The binder covers a mixed surface on a phosphoribosyltransferase domain-containing protein from Actinomycetota. One part is rich in lysine and arginine, while the other presents tyrosine, leucine and threonine side chains from neighbouring helices and loops.

Target sequence: MRSGQAFGELVFPHRCLGCGLLGEQLCTRCLVSWNCLPLLTHVNELVVYSAIMYSPVASRVLLAAKENGILTADNLIVDAMRQAIARPRMDYGTSPLLVPIPSQRHAIRKRGRDFLGEITTRVAGLEGYSTRDLLLHRRRIKDQSILDAQSRHSNLHNSLVLKENILRVREAILIDDLVTTGATLSEASRALKEAGFSVLCAVTACVAQPLR

The starting design is a helical minibinder of 93 residues: MMTLKELKEKAVDMLEKGLLPPDTEIGEKRAEQIKEIIKDLTLDELAQLLEEILEALRGEFGGEDDDDFDERAERVSLEAFGLIVEAQEEEAA

In silico complex, binder last:
Amino acid sequence: MRSGQAFGELVFPHRCLGCGLLGEQLCTRCLVSWNCLPLLTHVNELVVYSAIMYSPVASRVLLAAKENGILTADNLIVDAMRQAIARPRMDYGTSPLLVPIPSQRHAIRKRGRDFLGEITTRVAGLEGYSTRDLLLHRRRIKDQSILDAQSRHSNLHNSLVLKENILRVREAILIDDLVTTGATLSEASRALKEAGFSVLCAVTACVAQPLR
Amino acid sequence: MMTLKELKEKAVDMLEKGLLPPDTEIGEKRAEQIKEIIKDLTLDELAQLLEEILEALRGEFGGEDDDDFDERAERVSLEAFGLIVEAQEEEAA
């Protein structure tokens, strides 16, 4: 029971996900930046619940999970999501569907892993929710860049569509790893509402501070 | 200790190396355009515009034929926003 873990650390020491120093996989100094708090923001009318203020340490945790499949990073993100969803769970119960923002990669490219889908599935199982991948990125016809046109608006508008579905549950909680401007969450909310869903809120692991 | 000018230069470098086609006229032109667009921006304006720049580059250079583009864009986004947030915290202190 006790000896296996201690032996592993003696032979194969961890490097801190935040700073890289030998020791714990997230050292006490970097832990200051990965401190779960009940954070609340708004994207228009959409309430967003988060747990971690975004930081360089948080970016490295997210990258470690997404790019390298580091289990410790995954666990940190799952724990943050579980803390962020606590208030919505109290307010709305567990009947709403957790709907992750879809991966940008699809079709012929594979990495063997849908990070946000996997995180969402773990959170759903631990907290008693159902989850569904309801959203897809719209196929994009290559256009002249906004930079070339100088007058074009955001390319995120109408970028998401719903998968065909026959579900009876029409309440959703959007799931993402990080909210910044909120443009992606706003677009996802639009797509779900147009298909007849009620989007109760969004839950993210991390939130960037207000930009204005 | 990064200045706003240094942050902008690093952001352009990340965008160029990660997302623009190397050693091409169009890649060089886009890097110059981005430099001009962000030249006079405040830190908050840079944060706001960065997502739009990333989406524009995905529209022009991304697609089903570049399997790694989305991963590179995500890396650039996460790293650049991390630097921006750190700089915002330093201004507030």
């Amino acid at each position: 029971m006790r000896s296996g873990q201690a032996f592993g650390e003696l032979v194969f020491p961890h490097r801190c996900l935040g700073c890289g120093l030998l020791g714990e996989q997230l050292c006490t100094r970097c832990l200051v930046s990965w401190n779960c708090l009940p954070l609340l923001t708004h994207v228009n009318e959409l309430v967003v619940y988060s747990a971690i203020m975004y930081s360089p340490v948080a970016s490295r945790v997210l990258l470690a999970a997404k790019e390298n499949g580091i289990l410790t990073a995954d666990n940190l993100i799952v724990d943050a999501m579980r803390q962020a969803i606590a208030r919505p769970r109290m307010d709305y119960g567990t009947s709403p569907l957790l709907v992750p923002i879809p991966s940008q990669r699809h079709a012929i490219r594979k990495r063997g892993r849908d990070f946000l889908g996997e995180i969402t599935t773990r959170v759903a199982g631990l907290e008693g929710y159902s989850t569904r991948d309801l959203l897809l990125h719209r196929r994009r016809i290559k256009d002249q860049s906004i930079l070339d046109a100088q007058s074009r608006h955001s390319n995120l508008h109408n970028s998401l569509v719903l998968k065909e579905n026959i579900l009876r549950v029409r309440e959703a909680i959007l799931i993402d790893d990080l909210v910044t401007t909120g443009a992606t969450l706003s677009e996802a909310s639009r797509a779900l509402k147009e298909a007849g869903f009620s989007v109760l809120c969004a839950v993210t692991a991390c939130v960037a501070q207000p930009l204005r | 200790m990064m200045t706003l000018k240094e942050l902008k230069e690093k952001a352009v470098d990340m965008l160029e190396k990660g997302l623009l086609p190397p050693d091409t006229e169009i890649g060089e032109k886009r890097a110059e355009q981005i430099k001009e667009i962000i030249k006079d921006l405040t830190l908050d304006e840079l944060a706001q515009l960065l997502e739009e720049i990333l989406e524009a580059l995905r529209g022009e250079f991304g697609g089903e034929d570049d399997d790694d583009f989305d991963e590179r864009a995500e890396r650039v986004s996460l790293e650049a926003f991390g630097l921006i947030v750190e700089a915002q915290e330093e201004e507030a202190a």

All structures and binding effects described here are computed, and none is measured. Each variant is built on the best design so far, called the template, and compared with it.

The first substitution is R75Y in binder helix 4, where the arginine lies against target L63 and forms a salt bridge with target E67. The change decreases predicted affinity, and the starting design remains the template. The variant has no reliable bound model, but a likely cause is that tyrosine cannot replace the charge pairing.

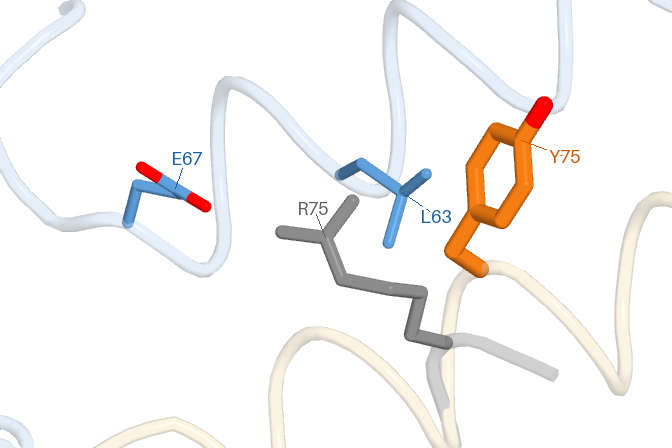
R75Y is shown near target L63 and E67, with the old side chain in gray, the new one in orange and target residues in blue. The close-ups each come from a single predicted structure, whose polar contacts are dashed; a bond that most other predictions lack is treated as absent in the text.

D70E+V85A alters two helix 4 residues: D70 touches target Q104, and V85 rests on target Y54. The pair is predicted to favor binding strongly and becomes the template. E70 reaches target H106 and forms a salt bridge with target R140, while A85 stays against Y54. Binder E71 also gains a salt bridge to target K110. Longer reach at 70 or a closer fit at 85 could be responsible, and this variant cannot separate them.

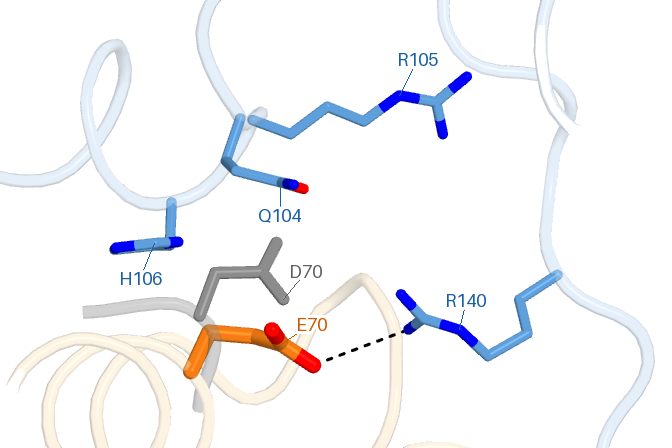
D70E is shown with target Q104, R105, H106 and R140.

In E71Q+F81T, the outgoing glutamate pairs with target K110 and R111, and the phenylalanine lies on target Y54 and T180. Introduced together, the substitutions severely compromise modelled affinity, and no dependable pose emerges. The loss of a charge, of a large ring, or of both may account for this.

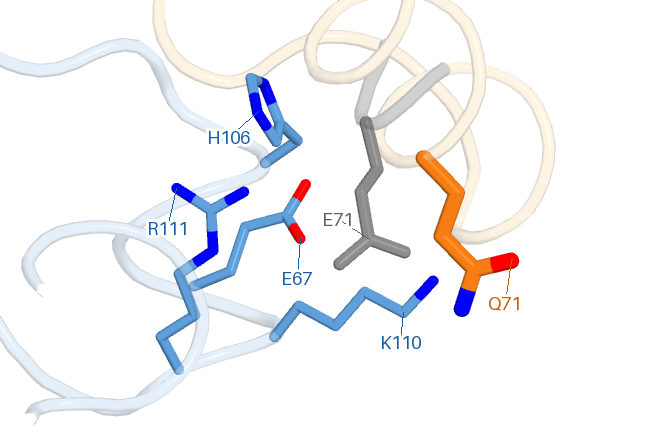
E71Q is overlaid on the template's pose, near target E67, H106, K110 and R111.

E70T replaces the binder glutamate that touches target H106 and pairs with R140. If it is introduced, binding is expected to weaken sharply. The variant cannot be placed with confidence. Threonine is short, branched and uncharged, so it probably suits both the helix and this basic patch less well than an acid does.

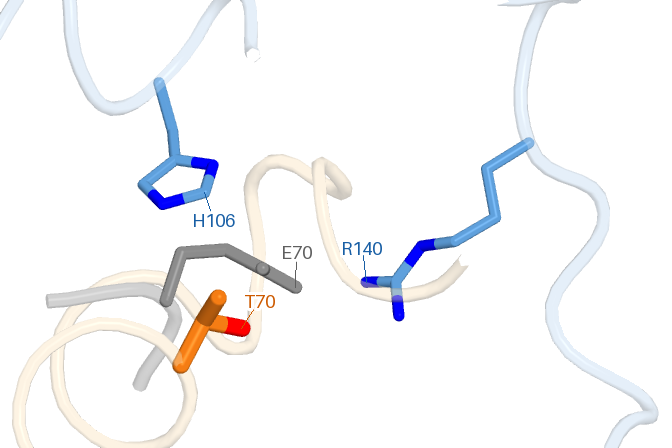
E70T is shown beside target H106 and R140.

G59D+A85N changes a helix 3 glycine that only grazes target R140, K142 and D143, along with the alanine on target Y54. With this pair, predicted affinity falls steeply and the binding mode is uncertain. Both substitutions enlarge a very small residue, so crowding at either site is plausible.

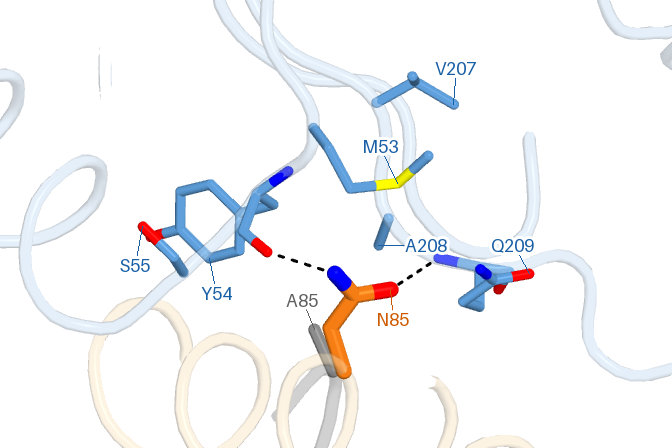
A85N is shown among target M53, Y54, S55, A208 and Q209.

R58Y+A85M replaces the same alanine and a helix 3 arginine that sits against the like-charged target R140. The change greatly decreases computed affinity, leaving no trustworthy pose. Any relief of repulsion seems to be outweighed, perhaps by a rigid ring at 58 or by extra bulk at 85.

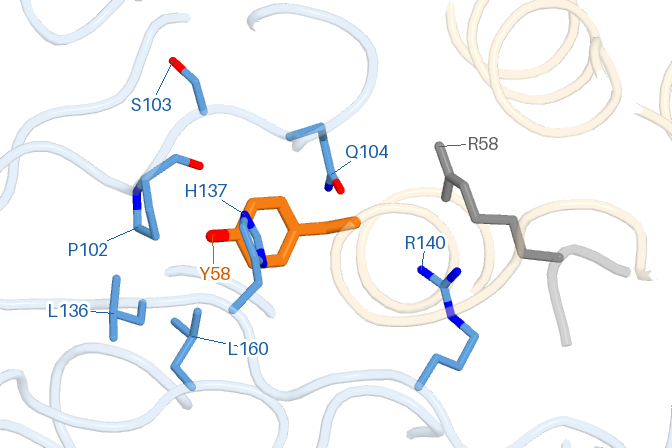
R58Y is overlaid on the template's pose, near target Q104, L136, H137 and R140.

A11I+L49K involves residues of binder helices 1 and 3, neither in steady contact with the target. The pair favors binding in the prediction and is carried forward. Neither new side chain makes a lasting contact, and binder E64 loses a salt bridge to target R139 in this comparison. The contacts do not explain the gain.

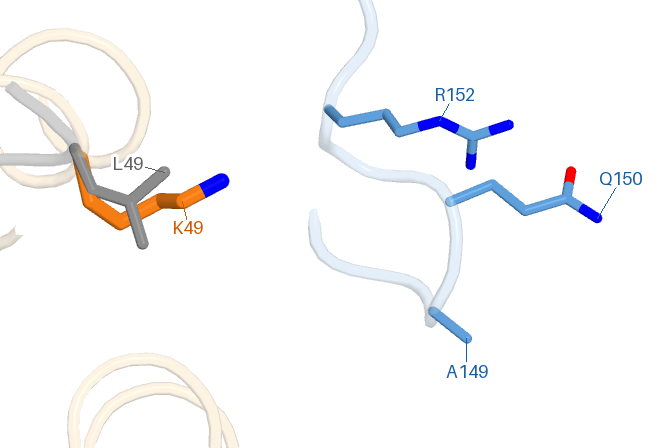
L49K is shown with target A149, Q150 and R152.

F81I changes only the helix 4 ring that lies on target Y54 and T180. Introduced into the binder, it gives a predicted affinity that is badly compromised. Isoleucine still touches both residues, so the difference probably lies in shape: a branched aliphatic group may cover this surface less well than a flat ring.

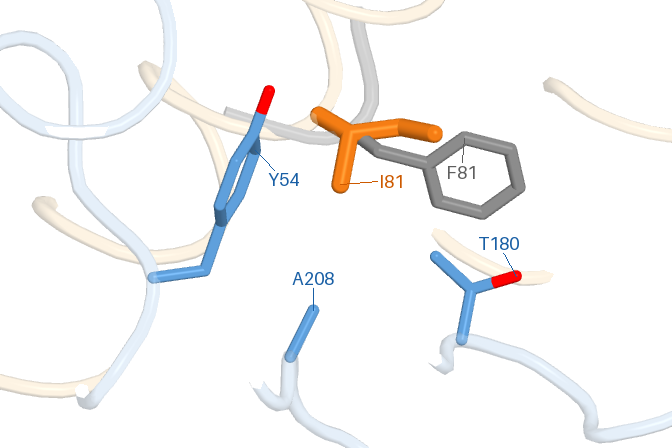
F81I is shown against target Y54, T180 and A208.

E89R sits near the end of helix 4, where the glutamate has no stable partner on the target. If it is introduced, binding is predicted to improve, so it joins the template. R89 lies along target M53 and hydrogen-bonds to the backbone of Y54. Binder Q88 gains a hydrogen bond to target Q209, while binder E51 loses one to target T180. A long hydrogen-bond donor appears to extend the interface here.

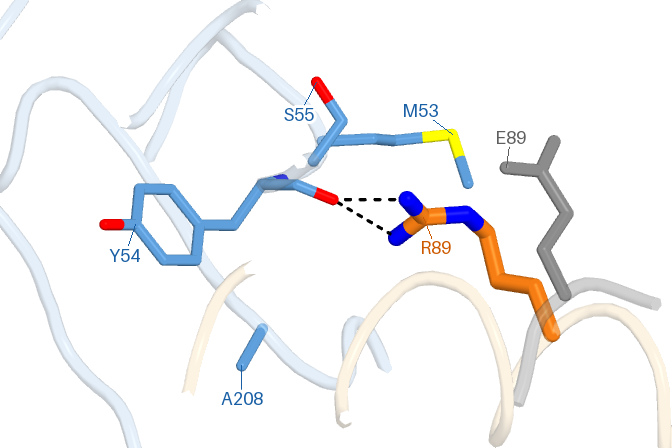
E89R is shown near target M53, Y54, S55 and A208.

E74K reverses the charge of a helix 4 residue that bridges target K66 and R111 and hydrogen-bonds to H106. With it, modelled affinity falls sharply. No convincing complex is obtained, most likely because lysine turns attraction to the basic cluster into repulsion.

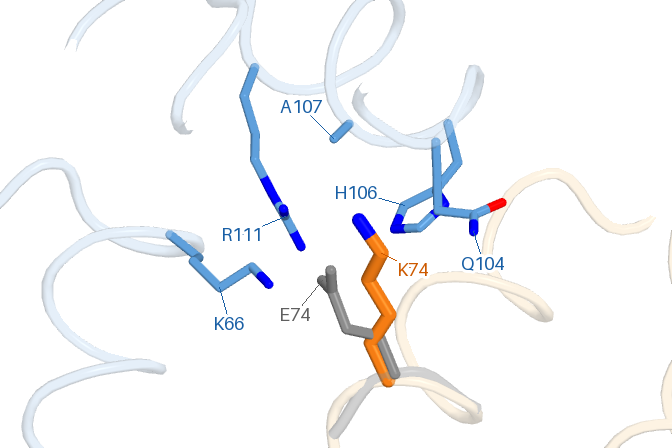
E74K is overlaid on the template's pose, near target K66, H106 and R111.

A85V+E86D alters adjacent binder residues, with A85 touching target Y54 and A208 and E86 resting on target P56. The change greatly decreases predicted affinity. Both new residues keep those partners, but farther along the helix, D67 no longer packs against target R109 and E74 loses contact with target H106. Valine may wedge the helix away, which would fit the poor results of other variants with larger residues at 85. A contribution from the shorter D86 cannot be excluded.

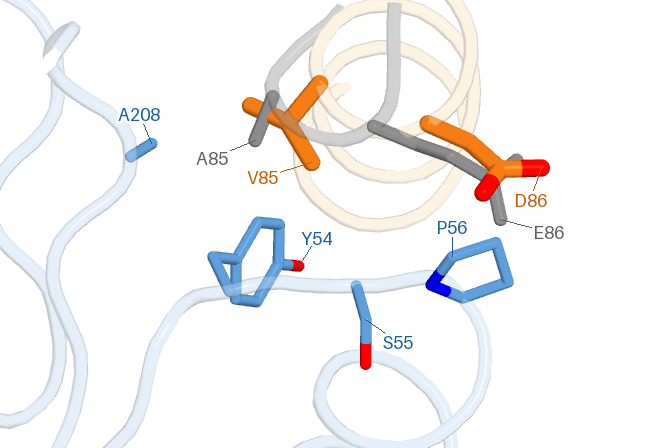
A85V+E86D is shown with target Y54, S55, P56 and A208.

K49Q+E70D replaces a lysine with no steady target contact and shortens the acid lying on target H106. The pair has a roughly neutral influence on computed binding and is not kept. Q49 brushes target A149 and Q150, D70 stays on H106, and binder D65 gains a salt bridge to target R109. Either acid seems acceptable at 70, which suggests, without isolating it, that V85A supplies much of the gain from D70E+V85A.

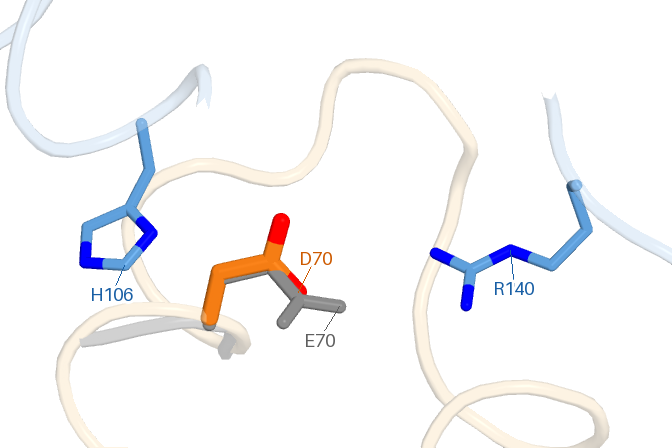
E70D is shown beside target H106 and R140.

E71V+R89Q removes the acid paired with target K110 and R111, and the arginine that meets target M53 and the Y54 backbone. Together they give a predicted affinity that is largely conserved, and the template stands. V71 still touches K110, and Q89 keeps both of the arginine's contacts, so hydrogen bonding may matter more than charge at 89. The salt bridges of E71 look dispensable, perhaps because nearby target E67 repels the acid. This points to F81T as the likelier liability in E71Q+F81T.

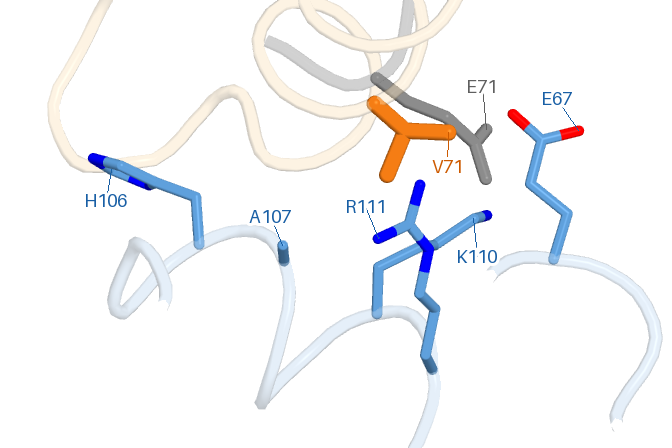
E71V is shown among target E67, H106, K110 and R111.

R30M+E51Y changes a helix 2 arginine without a steady target partner and a helix 3 glutamate that touches target L156 and hydrogen-bonds to T181. If both are introduced, binding is expected to weaken greatly. M30 reaches target I146, and Y51 lies against target L156, T181 and A183 without the hydrogen bond. Binder E74 also loses its hydrogen bond to target H106. The added packing apparently fails to offset the lost polar contacts, though neither substitution is tested alone.

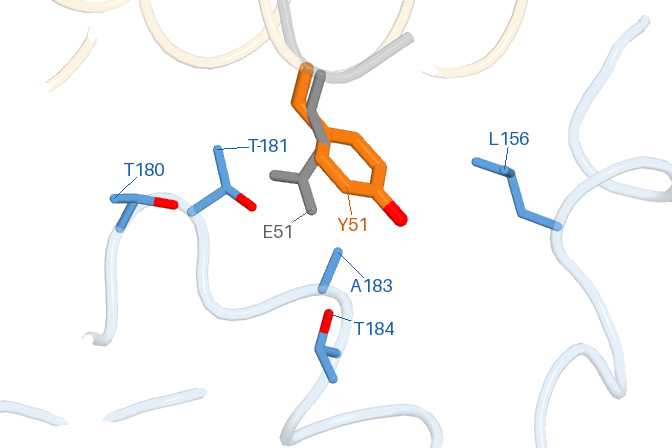
E51Y is shown with target L156, T180, T181, A183 and T184.

I37F+F81W enlarges a helix 2 residue touching target Q150 and the ring that lies on target T180 and T181 in this template. With the pair, predicted affinity stays about where it was, and the template is retained. F37 has no steady contact, while W81 also spreads onto target Y54, A208 and Q209. Binder Q48 loses its packing on T181, and binder E51 its hydrogen bond to it. A larger aromatic residue seems to be tolerated at 81, with gains and losses perhaps cancelling.

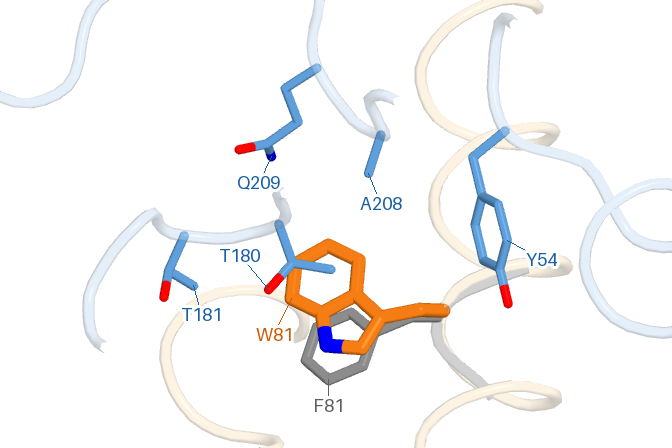
F81W is shown against target Y54, T180, T181, A208 and Q209.

The best design overall carries A11I+L49K+D70E+V85A+E89R and is predicted to bind far better than the start: MMTLKELKEKIVDMLEKGLLPPDTEIGEKRAEQIKEIIKDLTLDELAQKLEEILEALRGEFGGEDDDDFEERAERVSLEAFGLIAEAQREEAA

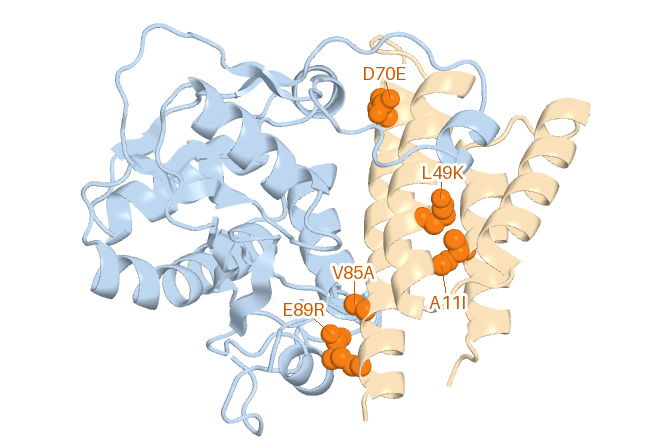
The final complex is shown with the target in pale blue, the binder in pale orange and the side chains that differ from the start as orange spheres.

The predictions favor a binder whose helix 4 carries most of the interface, presenting acids to the target's basic patch. Binder E74 faces target K66 and R111, and position 70 suits glutamate or apparently aspartate, whereas charge at 71 seems optional. Binder R75 supplies the opposite charge for target E67. Around target Y54 and T180, the preferred binder residues are an aromatic at 81, a small residue such as alanine at 85, and a long donor such as arginine or glutamine at 89. In helix 3, E51 appears worth keeping for its hydrogen bond to target T181. The evidence for 51, 71 and 85 comes only from paired substitutions, as does the unexplained benefit of I11 and K49.

The predictions argue against lysine at 74, threonine at 70, tyrosine at 75, smaller branched residues at 81 and, probably, any added bulk at 85.